Sequence variants of a four-stranded minibinder modelled against a DUF6301 family protein

Target, DUF6301 family protein (Terrabacteria group): MKADVDGAARIARIASGFDWEWSDRDIPRFCQAAGWRVLHDDRRFGATLGTNLAVPLAMCNVAYDTRLMGTRGSVGEKIAEMRVYVAGSEGAAATEPLPVAVAREFRTRLVEELGPWSEHVGREQDQCFYWRRSGVVVGLALNKSFVLLKVLNPRYERWVKATAAQGAPRRGGAGKI
Starting binder, 63 residues: MSKVKYKRYKKKIGDIIIIVEQLEDEGKKFFKIFAEDKDGNIEFLGIIFATPELIEIVKKYFN

All structures and outcomes below are computed, not measured, so every statement about binding is a prediction drawn from models.

The modelled site is a strand surface flanked by loops. Target L39, F45, L57, M59 and Y85 offer apolar surface; target H40, T48 and N61 offer polar groups; target R37, R44, R171 and K176 carry positive charge, with D42 a lone acid among them. The starting binder covers this surface with four strands. Its D25 and E26 pair with target R37, E36 with target R44, and R8 with target D42. K32 hydrogen-bonds to target T48, N61 and the backbone of A47, while F30, I47 and F49 pack around target L57. In each paragraph, "the template" is the best design so far.

1. The binder with Y6->L, R8->E, K32->L and F44->L is predicted to underperform the template by a wide margin, so the template stays. Y6 had hydrogen-bonded to and packed on target H40, R8 paired with D42, K32 bonded to T48 and N61, and F44 packed on N61. The variant's modelled pose is too uncertain to show replacement contacts. Leucine at 32 cannot form lysine's hydrogen bonds, a plausible part of the loss, though four substitutions are mixed here.

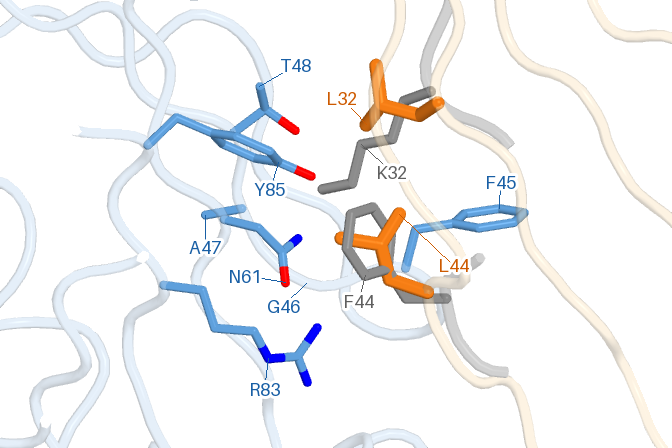
Close-up of K32->L and F44->L near target T48, N61 and Y85, with the old side chains gray, the new ones orange and the target's residues blue. Dashes in these pictures mark polar contacts in a single prediction; the text goes by what most predictions agree on, which may be fewer bonds.

2. Relative to the template, the variant with L23->I and F44->R is predicted to bind worse, and neither substitution is kept. L23 had packed on target H40 and T48, and F44 on target N61. The new contacts cannot be read with confidence. Arginine at 44 puts a charge where an aromatic ring sat, in a region that includes target R83, which may be unfavorable.

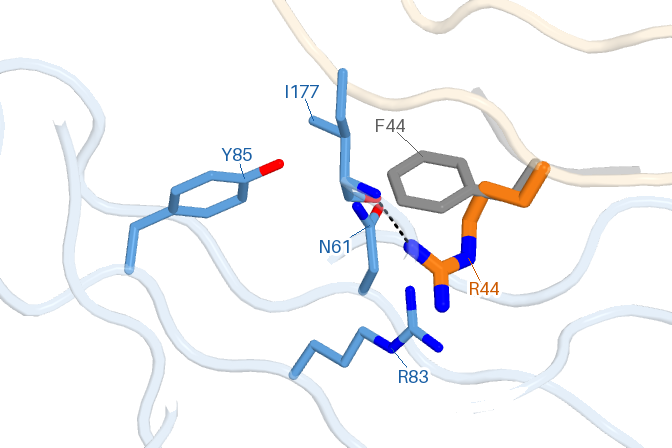
Close-up of F44->R with target N61, R83, Y85 and I177.

3. If K28->F and K32->R go ahead, the template is expected to be much the better binder of the target; it carries on unchanged. K28 had only grazed target P56, whereas K32 held hydrogen bonds to T48, N61 and the backbone of A47. Arginine keeps the positive charge but is larger, and may fit this polar pocket less well. The variant's pose is too poorly defined to test that.

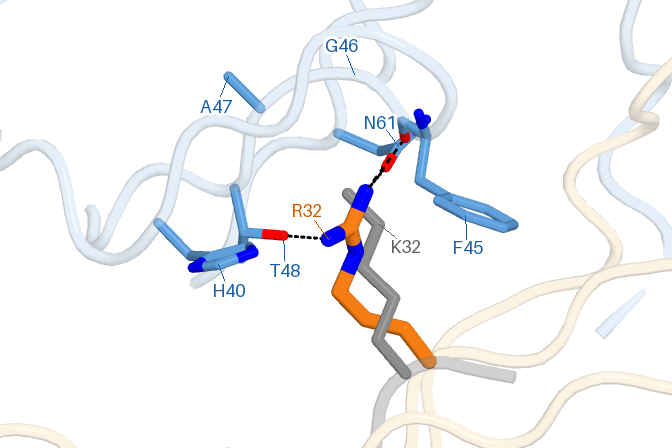
Close-up of K32->R with target A47, T48 and N61.

4. After Y6->S, E21->T and K32->F, the binder is predicted to show a large loss in affinity relative to the template, which is retained. Serine replaces the ring that packed on target H40, and E21 had made only slight contact with target H40 and F45. Phenylalanine at 32 cannot replace lysine's hydrogen bonds to target T48 and N61, a likely contributor. No reliable new contacts are available.

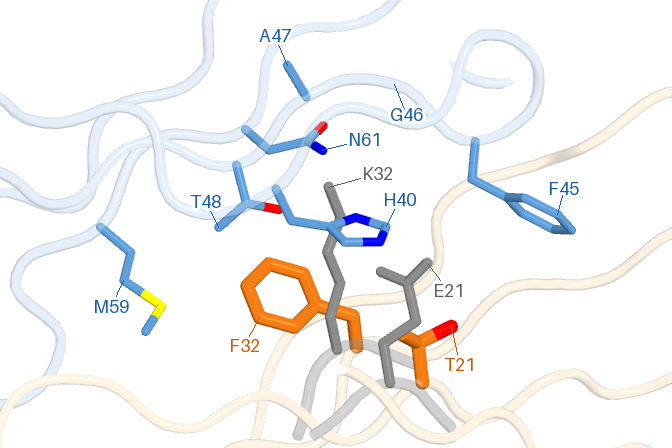
Close-up of K32->F and E21->T with target H40, F45, T48 and N61.

5. The binder with E21->Q and E24->Y is predicted to outbind the template, and both substitutions are carried forward. Where E21 made only slight contact, Q21 hydrogen-bonds to target H40. Residue 24 touches target L39 only lightly before and after. The new hydrogen bond may help, but the pair is not separated, so the tyrosine could also matter.

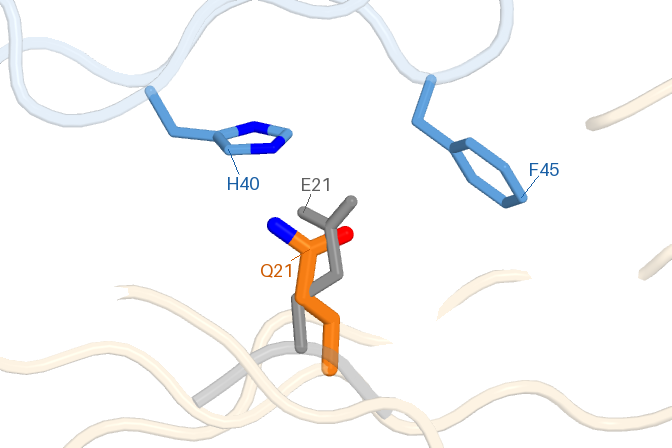
Close-up of E21->Q with target H40 and F45.

6. Relative to the template, the variant with Y24->G, N41->G, F44->I and I47->V is predicted to bind far worse, and none of the four is adopted. I44 still packs on target N61, and V47 still packs on target L57, M59 and Y85, but the backbone hydrogen bond from residue 47 to Y85 is gone and the whole pose shifts. Smaller side chains at 44 and 47 may fill the surface less completely.

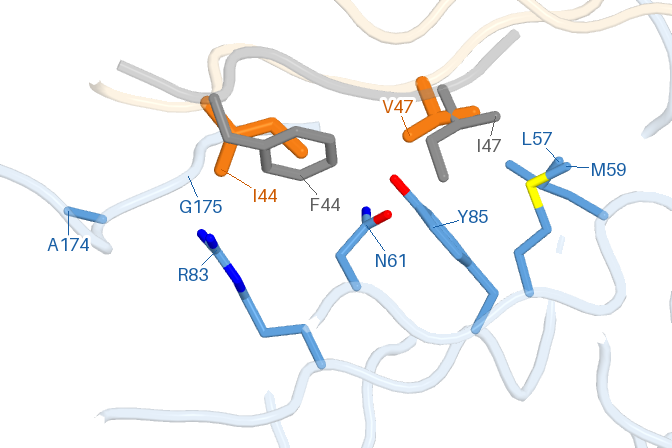
Close-up of I47->V and F44->I with target L57, M59, N61 and Y85.

7. If K5->R, F30->I, F34->I and E43->L go ahead, the template is predicted to remain the better binder of the target by a large margin, and it is kept. I30 holds target M59 but loses L57, and I34 still packs on F45. Elsewhere, Q21 exchanges its bond to target H40 for one to D42, and contacts with target R44 fall away. Isoleucine lacks the broad ring of phenylalanine, which may explain the lost packing at 30.

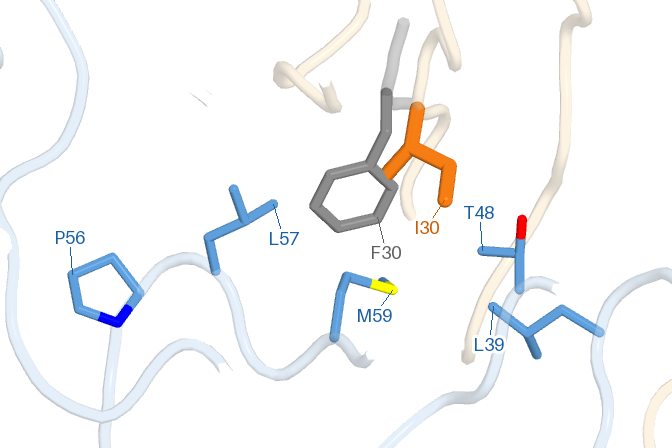
Close-up of F30->I with target L57 and M59.

8. After R8->V and K32->R, the binder is expected to show a loss in affinity relative to the template, which stands. V8 has no steady contact, so the salt bridge to target D42 disappears. R32 keeps its bonds to target T48 and N61 and adds packing on T48, but bonds to the backbone of F45 instead of A47. Q21 also loses its bond to H40. Arginine's larger size may disturb the arrangement that lysine held, though the two substitutions are not separated.

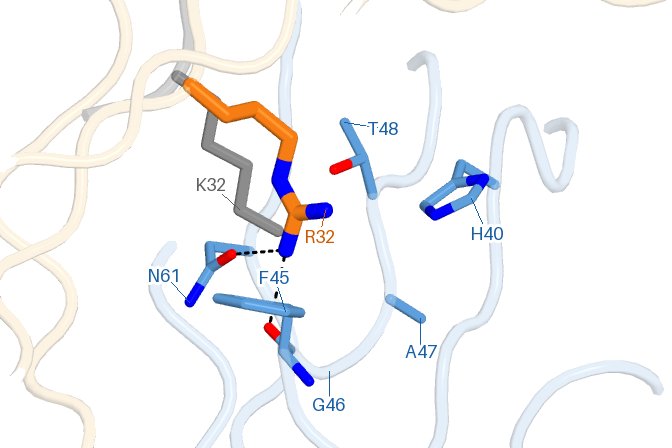
Close-up of K32->R with target F45, A47, T48 and N61.

9. The binder with F30->H, N41->L, E43->Y and F44->Y is predicted to underperform the template badly, and the template is unchanged. F30 had packed on target L57 and M59, and F44 on N61; N41 and E43 had no steady contact. The variant's pose is unreliable. Histidine is smaller and more polar than phenylalanine, so it may suit the apolar surface at L57 and M59 less well.

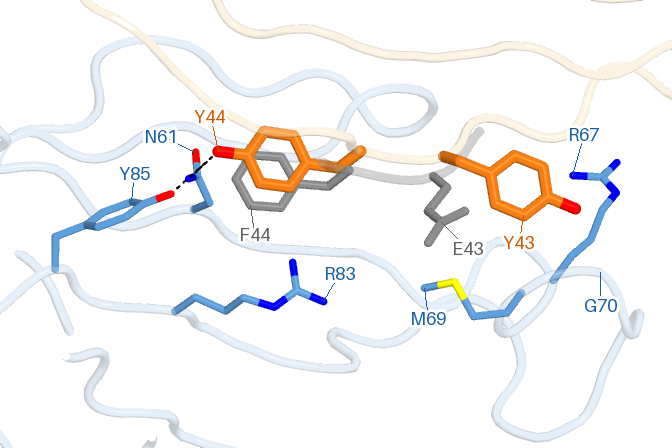
Close-up of F44->Y and E43->Y with target N61, R67, R83 and Y85.

10. Relative to the template, the variant with Q21->L, E36->M, I42->V and I47->M is predicted to bind worse, and all four substitutions are dropped. L21 packs on target F45 but gives up the bond to H40. M36 has no steady contact, V42 no longer reaches R44, and M47 trades L57 for T48 while keeping M59 and Y85. Losing the acid that paired with target R44 is a plausible cost, though not an isolated one.

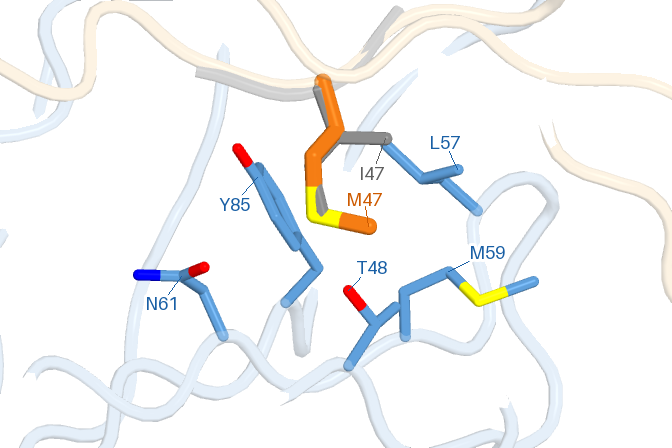
Close-up of I47->M with target T48, L57, M59 and Y85.

11. If F44->Y and I48->M go ahead, the template is predicted to be much the better binder of the target, and it is retained. Y44 still packs on target N61 and gains contacts with I177 and K176, while E43 pairs with K176. Against this, I47 loses its contacts with Y85. The contacts do not explain so large a predicted loss; I48 had no steady contact to lose.

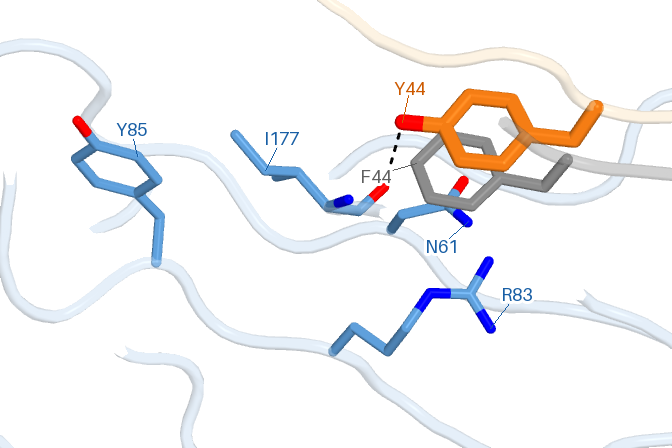
Close-up of F44->Y with target N61, R83, Y85 and I177.

12. After I19->M, L23->E and N41->D, the binder is predicted to show a loss in affinity relative to the template, which continues as before. M19 still packs on target F45, E23 packs on and hydrogen-bonds to T48, and D41 pairs with target R171. K32, however, loses its bond to the backbone of A47. An acid in place of leucine beside apolar surface may cost more than the new polar contacts return.

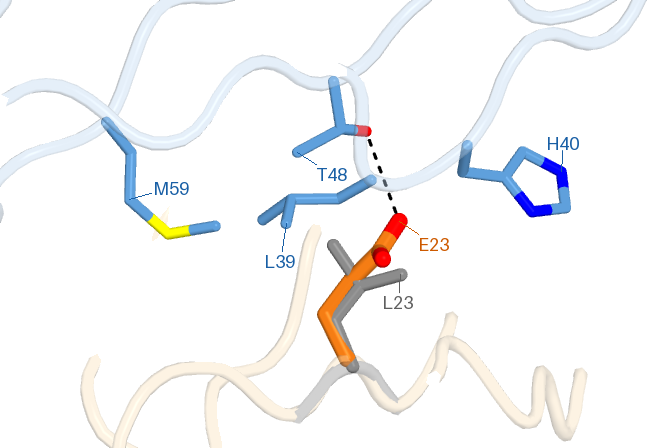
Close-up of L23->E with target L39, T48 and M59.

13. The binder with R8->Q, K11->L, Q21->H and F49->P is predicted to match the template approximately, so the template is kept. Q8 loses the salt bridge to target D42, H21 packs on F45 instead of bonding to H40, and P49 loses all steady contact with P56, L57 and E90. These losses would suggest a weaker binder; the contacts do not show what offsets them.

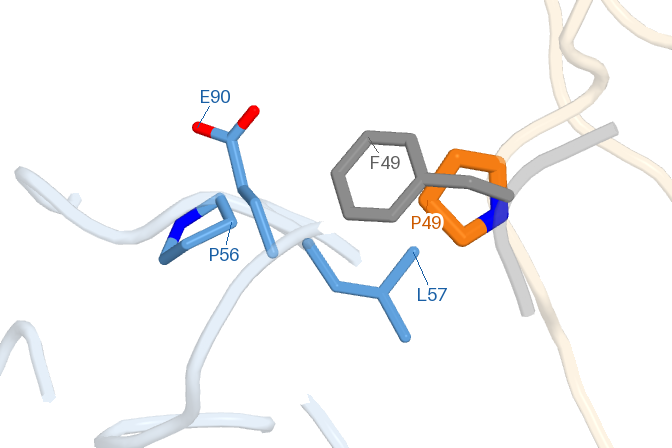
Close-up of F49->P with target P56, L57 and E90.

14. Relative to the template, the variant with I19->V, N41->F and I47->M is predicted to bind better, and all three substitutions are carried forward. V19 keeps its packing on target F45, and M47 keeps L57, M59 and Y85. F41 now packs on target R67, where N41 had no steady contact. That extra aromatic surface may contribute, but the three substitutions are not separated.

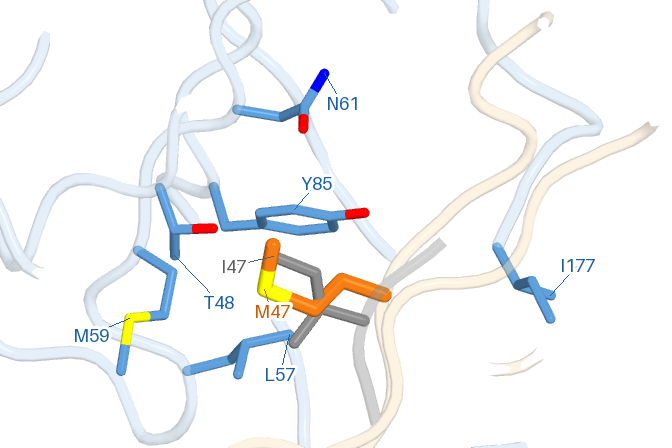
Close-up of I47->M with target L57, M59 and Y85.

15. After R8->Q and Y24->E, the binder is expected to show a loss in affinity relative to the template, which is left as it was. Q8 only grazes target F45 and no longer pairs with D42. Residue 24 has no steady contact either way, and G40 loses its backbone bond to R44. The lost charge pair is an incomplete explanation, since R8->Q was also present in the variant predicted to reach parity; the contacts leave the cause open.

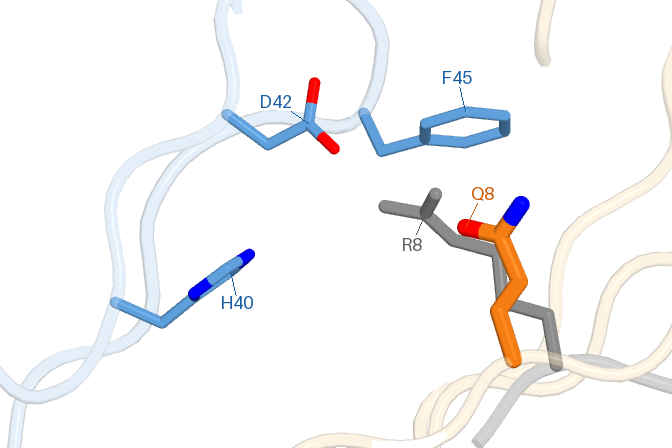
Close-up of R8->Q with target H40, D42 and F45.

16. If Y6->F, R8->Q, K10->R and F49->I go ahead, the template is predicted to be outperformed as a binder of the target; all four become part of it. F6 still packs on target H40, to which Y6 was no longer hydrogen-bonded. Q8 gives up the D42 salt bridge, R10 sits near the like-charged R44, and I49 keeps P56 but not L57 or E90. F30 regains L57. The mixed contacts do not show which substitution helps.

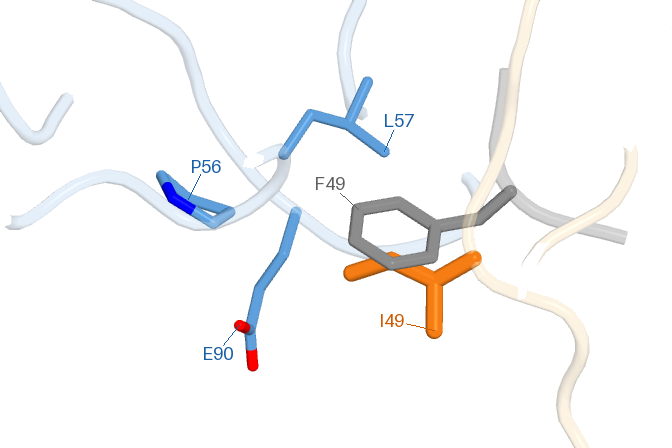
Close-up of F49->I with target P56, L57 and E90.

17. The binder with V19->K, L23->F, E26->N and I42->M is predicted to underperform the template, and none of the four is adopted. K19 still packs on target F45, and F23 takes up H40 in place of L39. N26 loses the salt bridge to R37, M42 loses R44, and E36 no longer pairs with R44. Weaker charge pairing with these two arginines is a reasonable, unisolated explanation.

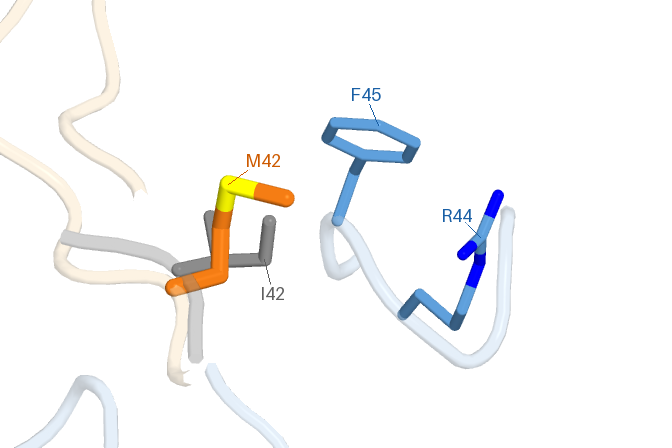
Close-up of I42->M with target R44 and F45.

The best design overall is the template that emerged from paragraph 16, predicted to bind far better than the starting binder: MSKVKFKQYRKKIGDIIIVVQQLYDEGKKFFKIFAEDKDGFIEFLGMIIATPELIEIVKKYFN

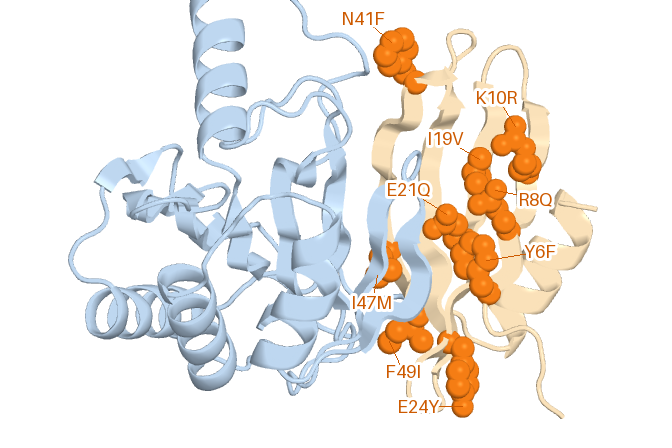
The whole complex, with the target pale blue, the binder pale orange and the side chains that differ from the start shown as orange spheres.

What this target wants from a binder, as far as the predictions favor it, is an apolar core framed by matched charges. Position 30 favors phenylalanine against target L57 and M59; isoleucine and histidine both appear in much weaker variants. Position 23 favors leucine, since isoleucine, glutamate and phenylalanine all accompany predicted losses. Position 47 accepts methionine in one background but not clearly in another, and position 19 accepts valine against target F45. Position 6 favors an aromatic ring on target H40, with phenylalanine sufficient.

Position 32 favors lysine, which reaches target T48, N61 and the backbone of A47; leucine, phenylalanine and arginine all fall in weaker variants. Acids at 25, 26 and 36 suit target R37 and R44, so neutral replacements at 26 and 36 are best avoided. The pairing of R8 with target D42 looks dispensable, because glutamine there occurs in variants predicted weaker, equal and better. Position 41 favors phenylalanine over glycine, leucine or aspartate. Position 44 is best left as phenylalanine, although the contacts do not fully explain why, and position 49 can be isoleucine. All these substitutions were tried in groups, so each lesson is a tendency, not a proven single effect.